# Tuning an antibody against MmcQ, one substitution at a time

The starting design is an antibody Fv that sits against the MmcQ protein from Oscillospiraceae, leaning on it through the light chain. Every pose and effect described here comes from computing structures and assessing their interfaces, with nothing measured.

Target: MTVKEQLFAYAADTYGVEPDYPFSTAPTYAVLRHLSNRKWFALVMDVPRVRLGLDGDSRVDILNIKCDPILSGSLRMEKGYFPAYHMNHEGWLTILLDGTVPVEDIIPLLDMSYELTLKMPKKRRKPKEDSGV

Starting design: VH: QVQLQQSGPRLVRPSQTLSLTCAISGDSISSDKYAWSWIRQSPSRGLEWLGRTMVALGEDNDYAVSVKSRITVNPDTSRNQFTLQLNSVTPEDTALYYCARRLEDRTGLDIWGQGTLVTVSS VL: QSALTQPASVSGSPGQSITISCTGTSSDVELLNYISWYQQHPDKAPKVLLYEVSKRASGVSSRFSGSKSGNTASLTISGLQAEDQADYHCSSDAVIGPSVFGGGTKLTVL

Predicted starting complex, target first:
Amino acid sequence: MTVKEQLFAYAADTYGVEPDYPFSTAPTYAVLRHLSNRKWFALVMDVPRVRLGLDGDSRVDILNIKCDPILSGSLRMEKGYFPAYHMNHEGWLTILLDGTVPVEDIIPLLDMSYELTLKMPKKRRKPKEDSGV
Amino acid sequence: QVQLQQSGPRLVRPSQTLSLTCAISGDSISSDKYAWSWIRQSPSRGLEWLGRTMVALGEDNDYAVSVKSRITVNPDTSRNQFTLQLNSVTPEDTALYYCARRLEDRTGLDIWGQGTLVTVSS
Amino acid sequence: QSALTQPASVSGSPGQSITISCTGTSSDVELLNYISWYQQHPDKAPKVLLYEVSKRASGVSSRFSGSKSGNTASLTISGLQAEDQADYHCSSDAVIGPSVFGGGTKLTVL
């Protein structure tokens, strides 16, 4: 099983979530999203290696997840982790799915993204007192 | 019939914030089928994509590298609209600004606003 | 740097066919999967003609066709008419990632 397949199996077993493919023009792009609020917590893409600064012109699978900015900054110093690929850079991290990062290291990060995206839905600005006080 | 109606000032002074609004009728900003973009056009640079929001698909706001330190695109689901804020403008930000909807499966810009010419000048 | 290059202008006579090119770099293969074409008349917003290289938008004449070969996408307009005089833009409208426009092409008829 590929790393991508292992992560999808984990999501099915742990979160009860199957990948969906909402992009007809990029049919391989898979979204993992919460059943309750429809927010996505992972995006799996295949991209040209050159777009990540890697050698070669072949495509590689990547995972995009929501990540604590301090942890993201630390992880990007290690092999197989990148600034978010075309996502909000401050809240997302890109992980190479070619085996460079062991699945057992990715799973806790996927769990973290799941939890970070579960609690949001609202535009917190209205129930909280005015941000301008 | 989906329509995008733009509003906002036509004159902004240097160093101020440019703020534009795009109101959506005939569709919902919360639809998970579409993304909503800002584009500008100038004689020197042609069409230039600035940013995008995807309310229904999570926090997929992405911005052009050239402006990402100064730009915010904000959805407002209660008013069915989205805004552009561009901070610290200079005369080089003078352009015709458009909002647009990404086509069906997010492959093209099929619905455009009418355009707003913004001049940045003292 | 713009990843999509168009000629600045092209011209043709009524009834002729013309082709407008949109060329990506060899390293930007991804961009060529998402090519859309827009027509823009003076003082008007752009109007989508084609998406995904060759698919015509609703209501667009079959005189407009698109193709891709190597690093170049092409818009062909057959049976040129006076109202085809406009600016034409290619773009890559990737699902995830930025939209990227070519520099635009001014078509003069006659």
């Amino acid at each position: 099983m590929t790393v991508k397949e292992q992560l999808f199996a984990y999501a099915a077993d742990t979160y009860g979530v199957e990948p969906d493919y909402p992009f007809s023009t990029a049919p391989t792009y898979a979204v993992l999203r919460h059943l309750s609020n429809r927010k996505w917590f992972a995006l799996v893409m295949d991209v040209p290696r050159v777009r990540l600064g890697l050698d070669g012109d072949s495509r590689v699978d990547i995972l995009n997840i929501k990540c604590d900015p301090i942890l993201s900054g630390s992880l990007r110093m290690e092999k197989g982790y990148f600034p978010a690929y075309h996502m909000n850079h401050e809240g997302w991290l890109t992980i190479l799915l070619d085996g460079t990062v062991p699945v057992e290291d990715i799973i806790p990060l996927l769990d973290m993204s799941y939890e970070l995206t579960l609690k949001m839905p609202k535009k917190r600005r209205k129930p909280k007192e005015d941000s301008g006080v | 019939q989906v329509q995008l109606q733009q509003s906002g000032p036509r004159l902004v002074r240097p160093s101020q914030t440019l703020s534009l609004t795009c109101a959506i009728s005939g569709d919902s900003i919360s639809s998970d089928k579409y993304a909503w973009s800002w584009i500008r056009q100038s004689p020197s640079r042609g069409l230039e994509w600035l940013g995008r929001t995807m309310v229904a698909l999570g926090e997929d706001n992405d911005y052009a590298v050239s402006v990402k330190s100064r730009i915010t695109v904000n959805p407002d689901t209660s008013r069915n609209q989205f805004t552009l804020q561009l901070n610290s403008v200079t005369p080089e930000d003078t352009a015709l600004y458009y909002c647009a909807r990404r086509l069906e499966d997010r492959t093209g810009l099929d619905i455009w606003g009418q355009g707003t010419l913004v001049t940045v000048s003292s | 740097q713009s990843a999509l290059t168009q000629p600045a202008s092209v011209s043709g006579s009524p009834g002729q066919s013309i082709t407008i090119s949109c060329t990506g770099t060899s390293s930007d293969v991804e961009l060529l999967n998402y090519i859309s074409w827009y027509q823009q008349h003076p003082d008007k917003a752009p109007k989508v003609l084609l998406y995904e290289v060759s698919k015509r938008a609703s209501g667009v004449s079959s005189r407009f066709s698109g193709s891709k070969s190597g690093n170049t996408a092409s818009l062909t307009i057959s049976g040129l008419q006076a109202e085809d005089q406009a600016d034409y833009h290619c773009s890559s409208d990737a699902v995830i990632g930025p939209s990227v426009f070519g520099g635009g092409t001014k078509l003069t008829v006659l």

Residues are numbered sequentially along each chain, without an antibody numbering scheme. In CDR-L3, light Val95 rests on target Phe23, light Ile96 nestles against target Trp40, Leu43 and Met87, and light Pro98 meets target His86. From CDR-L2, light Glu52 lies against target Thr25. This design is the first lead, and each variant is built on and compared with the current lead.

## 1. Light G97S

Does light G97S sacrifice predicted binding strength?

Result: Yes, predicted strength drops. Light Gly97, in CDR-L3, only grazes target His86, yet the serine variant cannot be placed reliably on the target. The loop may need glycine's backbone freedom, so the glycine stays.

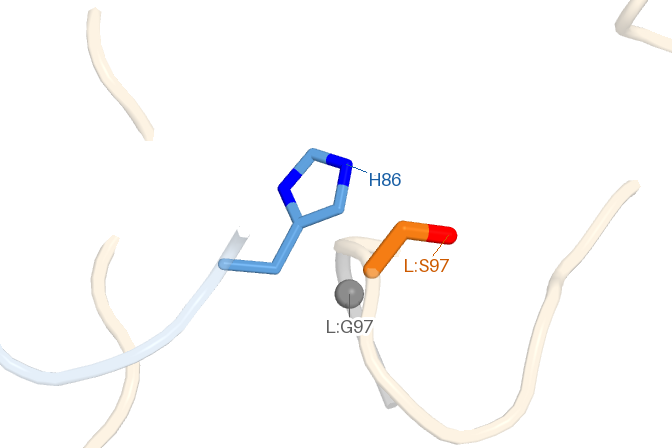
Light G97S laid onto the earlier pose near target His86, with the old residue gray, the new one orange and the target blue. Each close-up shows one of several predicted models, with close polar atoms joined by dashes; the text follows the consensus of the predictions, so the two can differ.

## 2. Heavy E104L

Which direction does predicted affinity move with heavy E104L?

Result: Sharply upward in the prediction. Heavy Glu104, in CDR-H3, has no stable contact, whereas leucine settles against target Phe23. The pose shifts: heavy Ala56 gains a backbone-to-backbone hydrogen bond with target Trp40, and heavy Leu57 meets target Met87 and Trp92. A nonpolar side chain probably suits this aromatic patch better than a charge. This variant becomes the current lead.

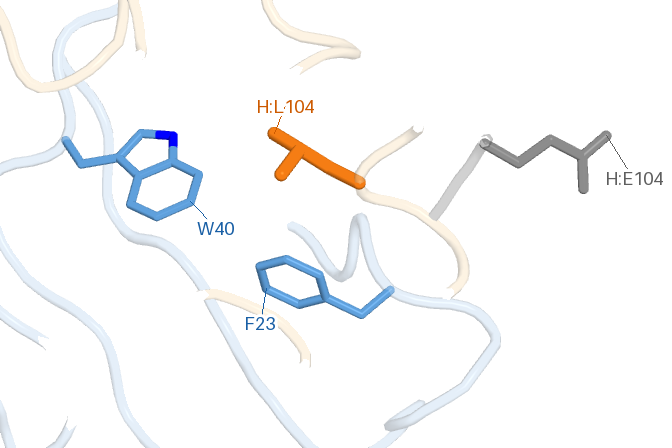
Heavy E104L near target Phe23 and Trp40, with the old binder laid onto the new pose.

## 3. Heavy L57W

Does the heavy L57W variant show enhanced predicted affinity over the current lead?

Result: No, predicted affinity is diminished. Heavy Leu57, in CDR-H2, touches target Trp40, Met87 and Trp92. In a shifted pose, tryptophan keeps target Trp40 but trades the others for Pro22, Val31 and Arg33. Heavy Ala56 loses its hydrogen bond and packing with target Trp40, and heavy Asp60 its salt bridge to target Lys66. The ring seems too bulky for leucine's niche.

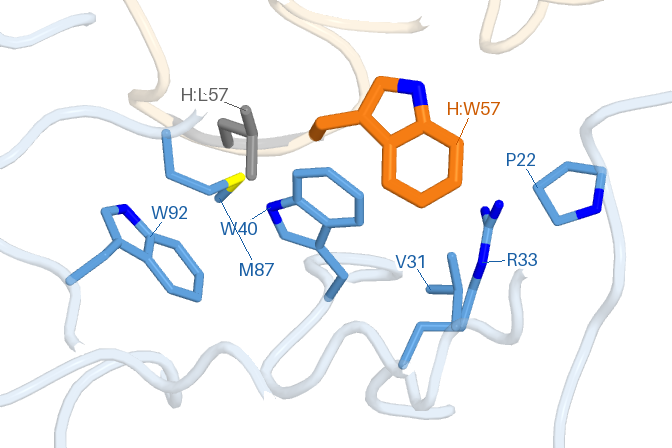
Heavy L57W among target Pro22, Val31, Arg33, Trp40, Met87 and Trp92.

## 4. Heavy L57F

Does heavy L57F give up modelled binding strength?

Result: Yes, modelled strength falls. Of leucine's partners, phenylalanine retains only target Trp40. The pose again moves, breaking the links from heavy Ala56 to the target Trp40 backbone and from heavy Asp60 to target Lys66. Both aromatics appear to displace their neighbors, and leucine stays.

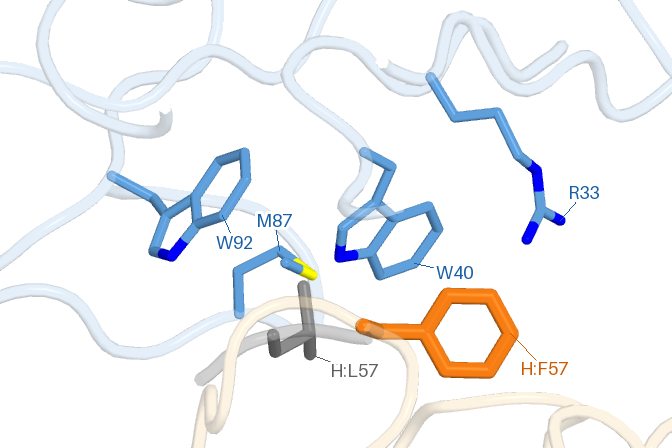
Heavy L57F with target Arg33, Trp40, Met87 and Trp92.

## 5. Heavy D105S

Which way does computed affinity move with heavy D105S?

Result: Computed affinity moves upward. Either residue hydrogen bonds through its backbone to target Ser24 and Thr25. Elsewhere, light Ala94 picks up target His86, while packing fades between heavy Leu104 and target Phe23, light Asp28 and target Arg51, and light Glu30 and target Pro48. These contacts do not readily explain the gain, though a small, neutral residue may sit more easily beside the target backbone. The substitution is carried forward.

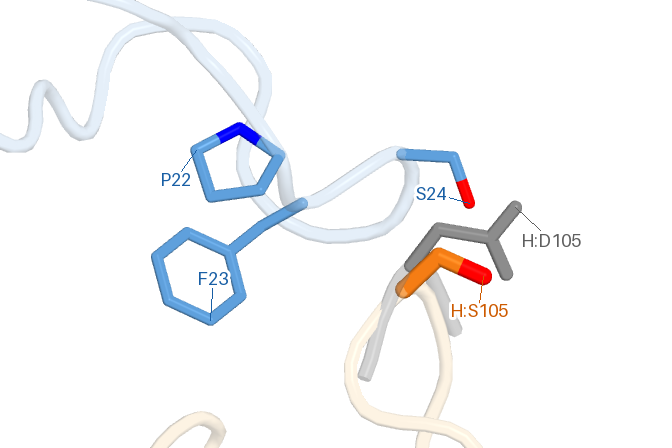
Heavy D105S beside target Pro22, Phe23 and Ser24.

## 6. Light Y34L

Is the light Y34L variant predicted to bind more tightly than the current lead?

Result: No, it is predicted to bind more weakly. Both tyrosine and leucine contact target Thr25 from CDR-L1, and light Glu30 even gains a salt bridge to target Arg59. The contacts leave the decline unexplained.

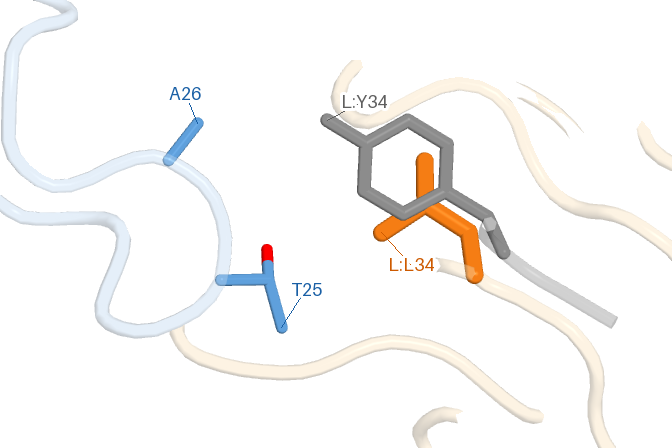
Light Y34L near target Thr25 and Ala26.

## 7. Heavy D32M

Does heavy D32M sacrifice computed binding strength?

Result: Yes, computed strength is sacrificed. Heavy Asp32, in CDR-H1, forms salt bridges with target Arg33 and Arg38. Methionine lies along target Arg38 but offers no opposite charge, which likely accounts for the loss.

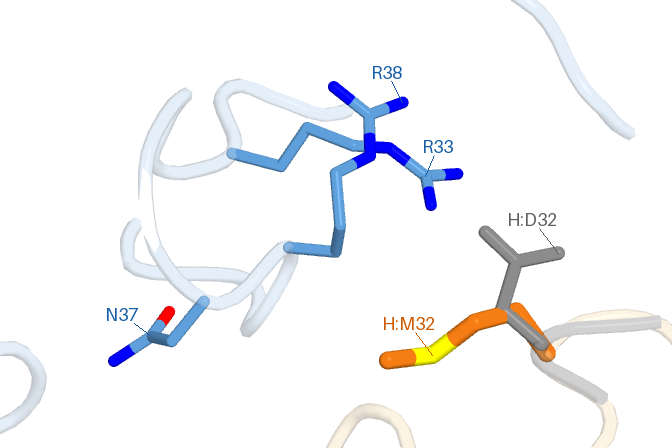
Heavy D32M with target Arg33, Asn37 and Arg38.

## 8. Heavy S105I

Where does heavy S105I take the predicted affinity?

Result: Predicted affinity goes steeply downward. The backbone of heavy Ser105 bonds to target Ser24 and Thr25, but with isoleucine no dependable pose emerges. A bulky, branched side chain may keep the backbones from approaching each other.

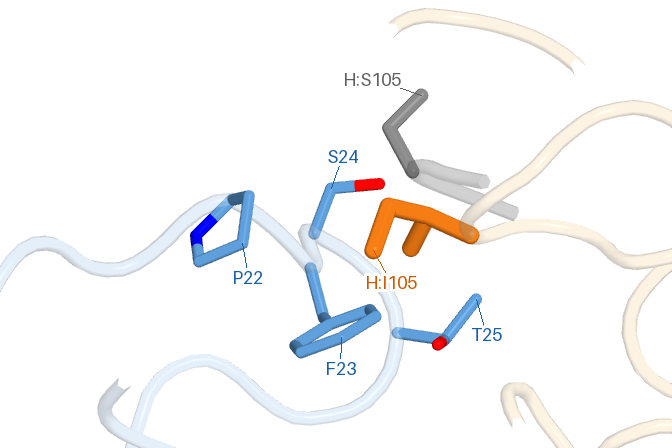
Heavy S105I laid onto the earlier pose beside target Pro22 through Thr25.

## 9. Heavy D32S

Does the heavy D32S variant improve on the current lead's modelled affinity?

Result: No, modelled affinity is diminished. Serine merely brushes target Arg33, giving up aspartate's salt bridges to that residue and Arg38. New packing of light Leu32 against target Pro48 and Arg51 does not compensate. Polarity alone seems a poor replacement for negative charge.

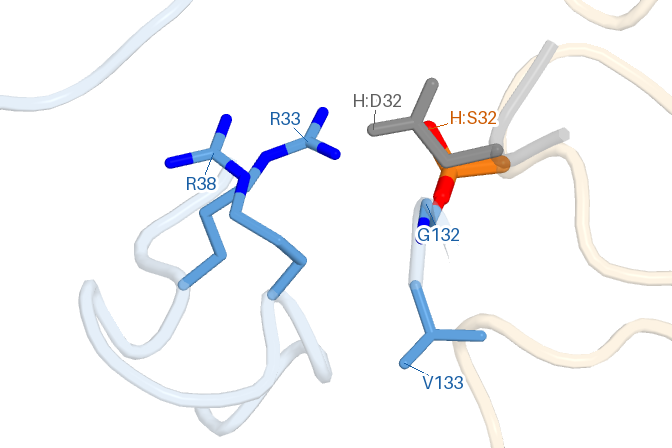
Heavy D32S with target Arg33, Arg38, Gly132 and Val133.

## 10. Heavy L104K

Does heavy L104K cost predicted binding strength?

Result: Yes, the predicted cost is large. Heavy Leu104 only skims target Phe23 in the current lead, yet lysine leaves the binder's placement uncertain. Glutamate also fares far worse than leucine, suggesting that this spot disfavors either charge.

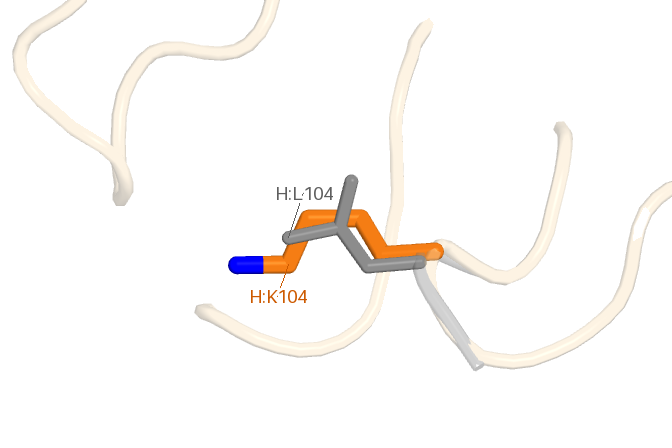
Heavy L104K, with no target residue near enough to be drawn.

## 11. Light I96L

Which direction does modelled affinity move with light I96L?

Result: Modelled affinity moves far downward. Light Ile96 fits against target Phe23, Trp40 and Leu43, while leucine makes only glancing contact with target Leu43 and His86. Heavy Asn61 also loses its backbone hydrogen bond to target Asn88, and light Ala94 leaves target His86. Since these side chains are isomers, the position of the branch probably matters.

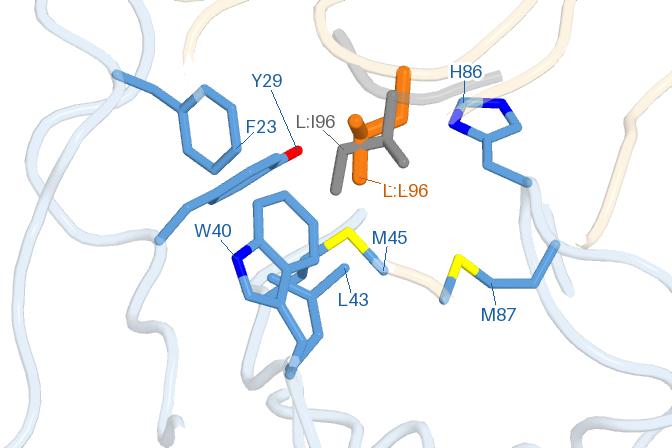
Light I96L among target residues including Phe23, Trp40, Leu43 and His86.

## 12. Light V95M

Does the light V95M variant show enhanced computed affinity over the current lead?

Result: No, computed affinity is lower. Light Val95 touches target Phe23 and Tyr29. Methionine exchanges the latter for target His86, and the pose shifts. Heavy Asp62 now engages target Asn88 and heavy Leu104 regains target Phe23, but heavy Leu57 leaves target Met87. Backbone hydrogen bonds from heavy Asn61 to target Asn88 and from heavy Ser105 to target Ser24 also break. The longer side chain may nudge the binder out of register.

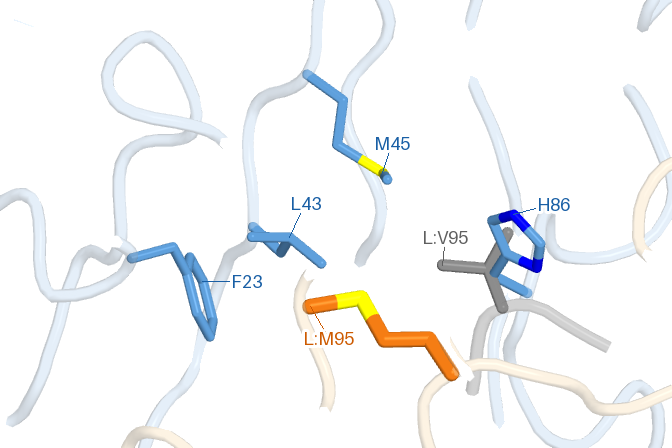
Light V95M near target Phe23, Leu43, Met45 and His86, with the old binder laid onto the new pose.

## 13. Heavy D60R

Is heavy D60R expected to sacrifice binding strength?

Result: Yes, a severe loss is expected. Heavy Asp60, in CDR-H2, forms a salt bridge with target Lys66, and the arginine variant finds no convincing pose. Repulsion between positive charges, perhaps with crowding, is a plausible cause.

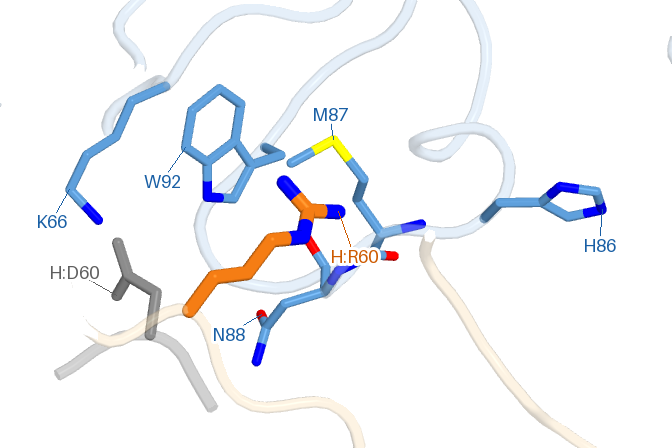
Heavy D60R laid onto the earlier pose near target Lys66, His86, Met87, Asn88 and Trp92.

## 14. Light V95P

Which way does predicted affinity move with light V95P?

Result: Predicted affinity moves upward. Proline keeps valine's contacts with target Phe23 and Tyr29 and adds Ala26. Heavy Thr107 comes to rest on target Thr25 and light Leu32 on target Pro48 and Arg51, although light Ala94 releases target His86. The compact ring may steady CDR-L3 without methionine's extra reach. This variant becomes the current lead.

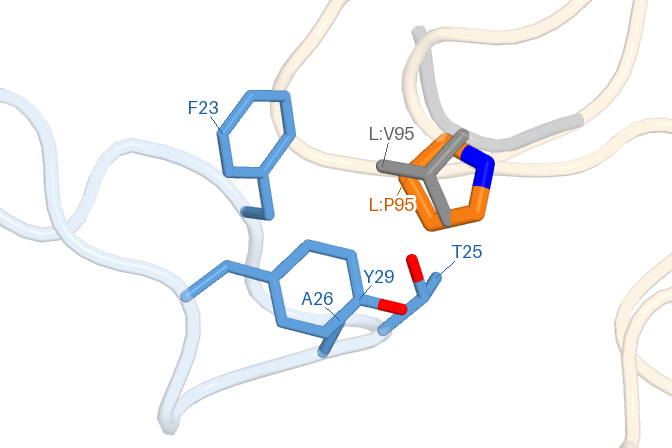
Light V95P with target Phe23, Thr25, Ala26 and Tyr29.

## 15. Heavy D60E

Does the heavy D60E variant surpass the current lead in predicted affinity?

Result: No, predicted affinity is diminished. Glutamate preserves aspartate's salt bridge to target Lys66, but light Pro95 loses contact with target Tyr29. Side-chain length apparently matters here as well as charge.

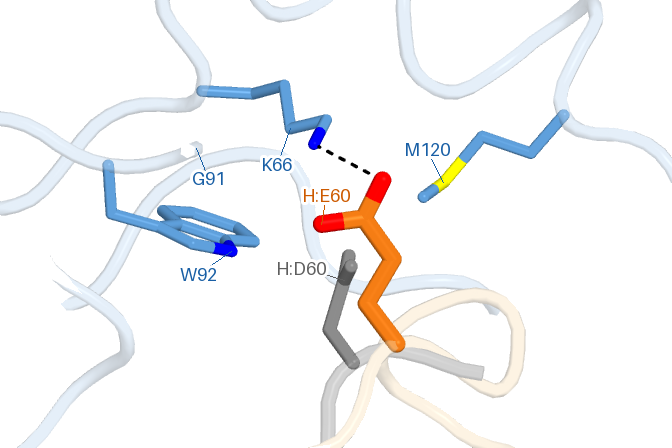
Heavy D60E with target Lys66, Gly91, Trp92 and Met120.

## 16. Heavy D32K

Does heavy D32K sacrifice modelled binding strength?

Result: Yes, modelled strength falls sharply. In the current lead, heavy Asp32 pairs with target Arg33. With lysine, the complex cannot be predicted with confidence, probably because a positive charge now faces the target's arginines.

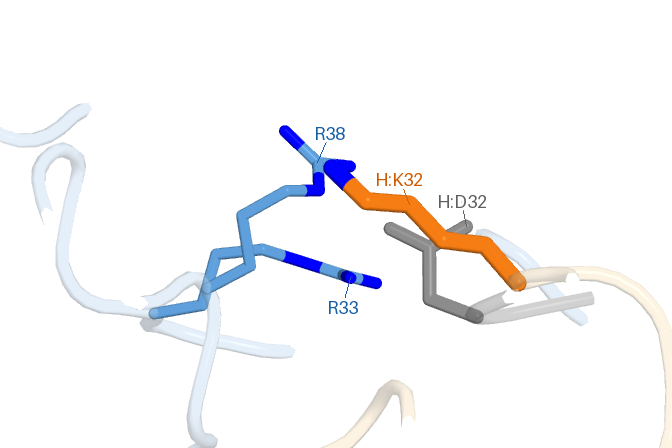
Heavy D32K laid onto the earlier pose beside target Arg33 and Arg38.

## 17. Heavy T107S

Which direction does computed affinity move with heavy T107S?

Result: Essentially nowhere; computed affinity stays put. Heavy Thr107, in CDR-H3, rests against target Thr25, which serine hardly reaches. That contact seems to contribute little, and the current lead keeps threonine.

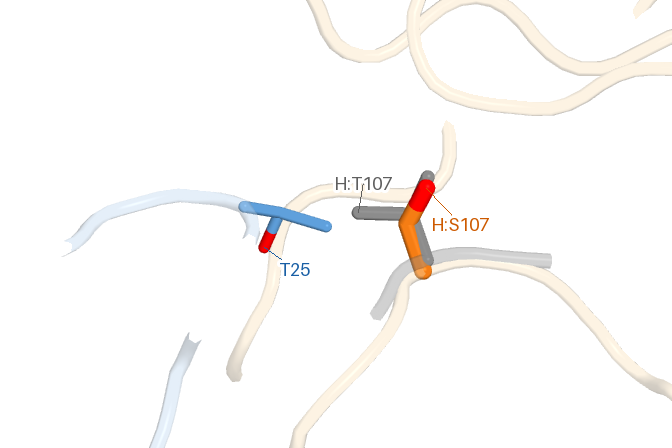
Heavy T107S next to target Thr25.

## What MmcQ wants from a binder

The best design combines heavy E104L, heavy D105S and light V95P. It is predicted to bind far better than the start, with moderate confidence in its modelled interface.

Final design: VH: QVQLQQSGPRLVRPSQTLSLTCAISGDSISSDKYAWSWIRQSPSRGLEWLGRTMVALGEDNDYAVSVKSRITVNPDTSRNQFTLQLNSVTPEDTALYYCARRLLSRTGLDIWGQGTLVTVSS VL: QSALTQPASVSGSPGQSITISCTGTSSDVELLNYISWYQQHPDKAPKVLLYEVSKRASGVSSRFSGSKSGNTASLTISGLQAEDQADYHCSSDAPIGPSVFGGGTKLTVL

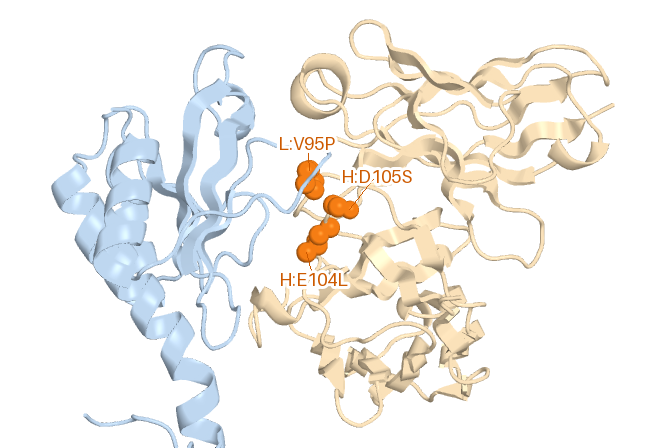
The whole final complex, with the target pale blue, the binder pale orange and side chains that differ from the start as orange spheres.

The predictions favor closely fitted, nonaromatic hydrophobic side chains around target Phe23 and Trp40. Heavy Leu104 touches both in the final design, heavy Leu57 spans target Trp40, Met87 and Trp92, light Ile96 meets target Trp40 and Leu43, and light Pro95 covers target Phe23, Ala26 and Tyr29.

Around that core, they favor aspartate at heavy 32 and heavy 60, facing target Arg33 and Lys66 respectively. They also prefer a small serine at heavy 105, whose backbone bonds to target Pro22, Ser24 and Thr25, and keeping light Gly97 and light Tyr34.

The changes they most disfavor are a charge at heavy 104, a reversed charge at heavy 32 or 60, isoleucine at heavy 105 and leucine at light 96. Aromatics at heavy 57, neutral residues at heavy 32 and longer side chains at heavy 60 or light 95 also lower predicted affinity. On this surface, even a chemically conservative substitution appears to need a matching shape.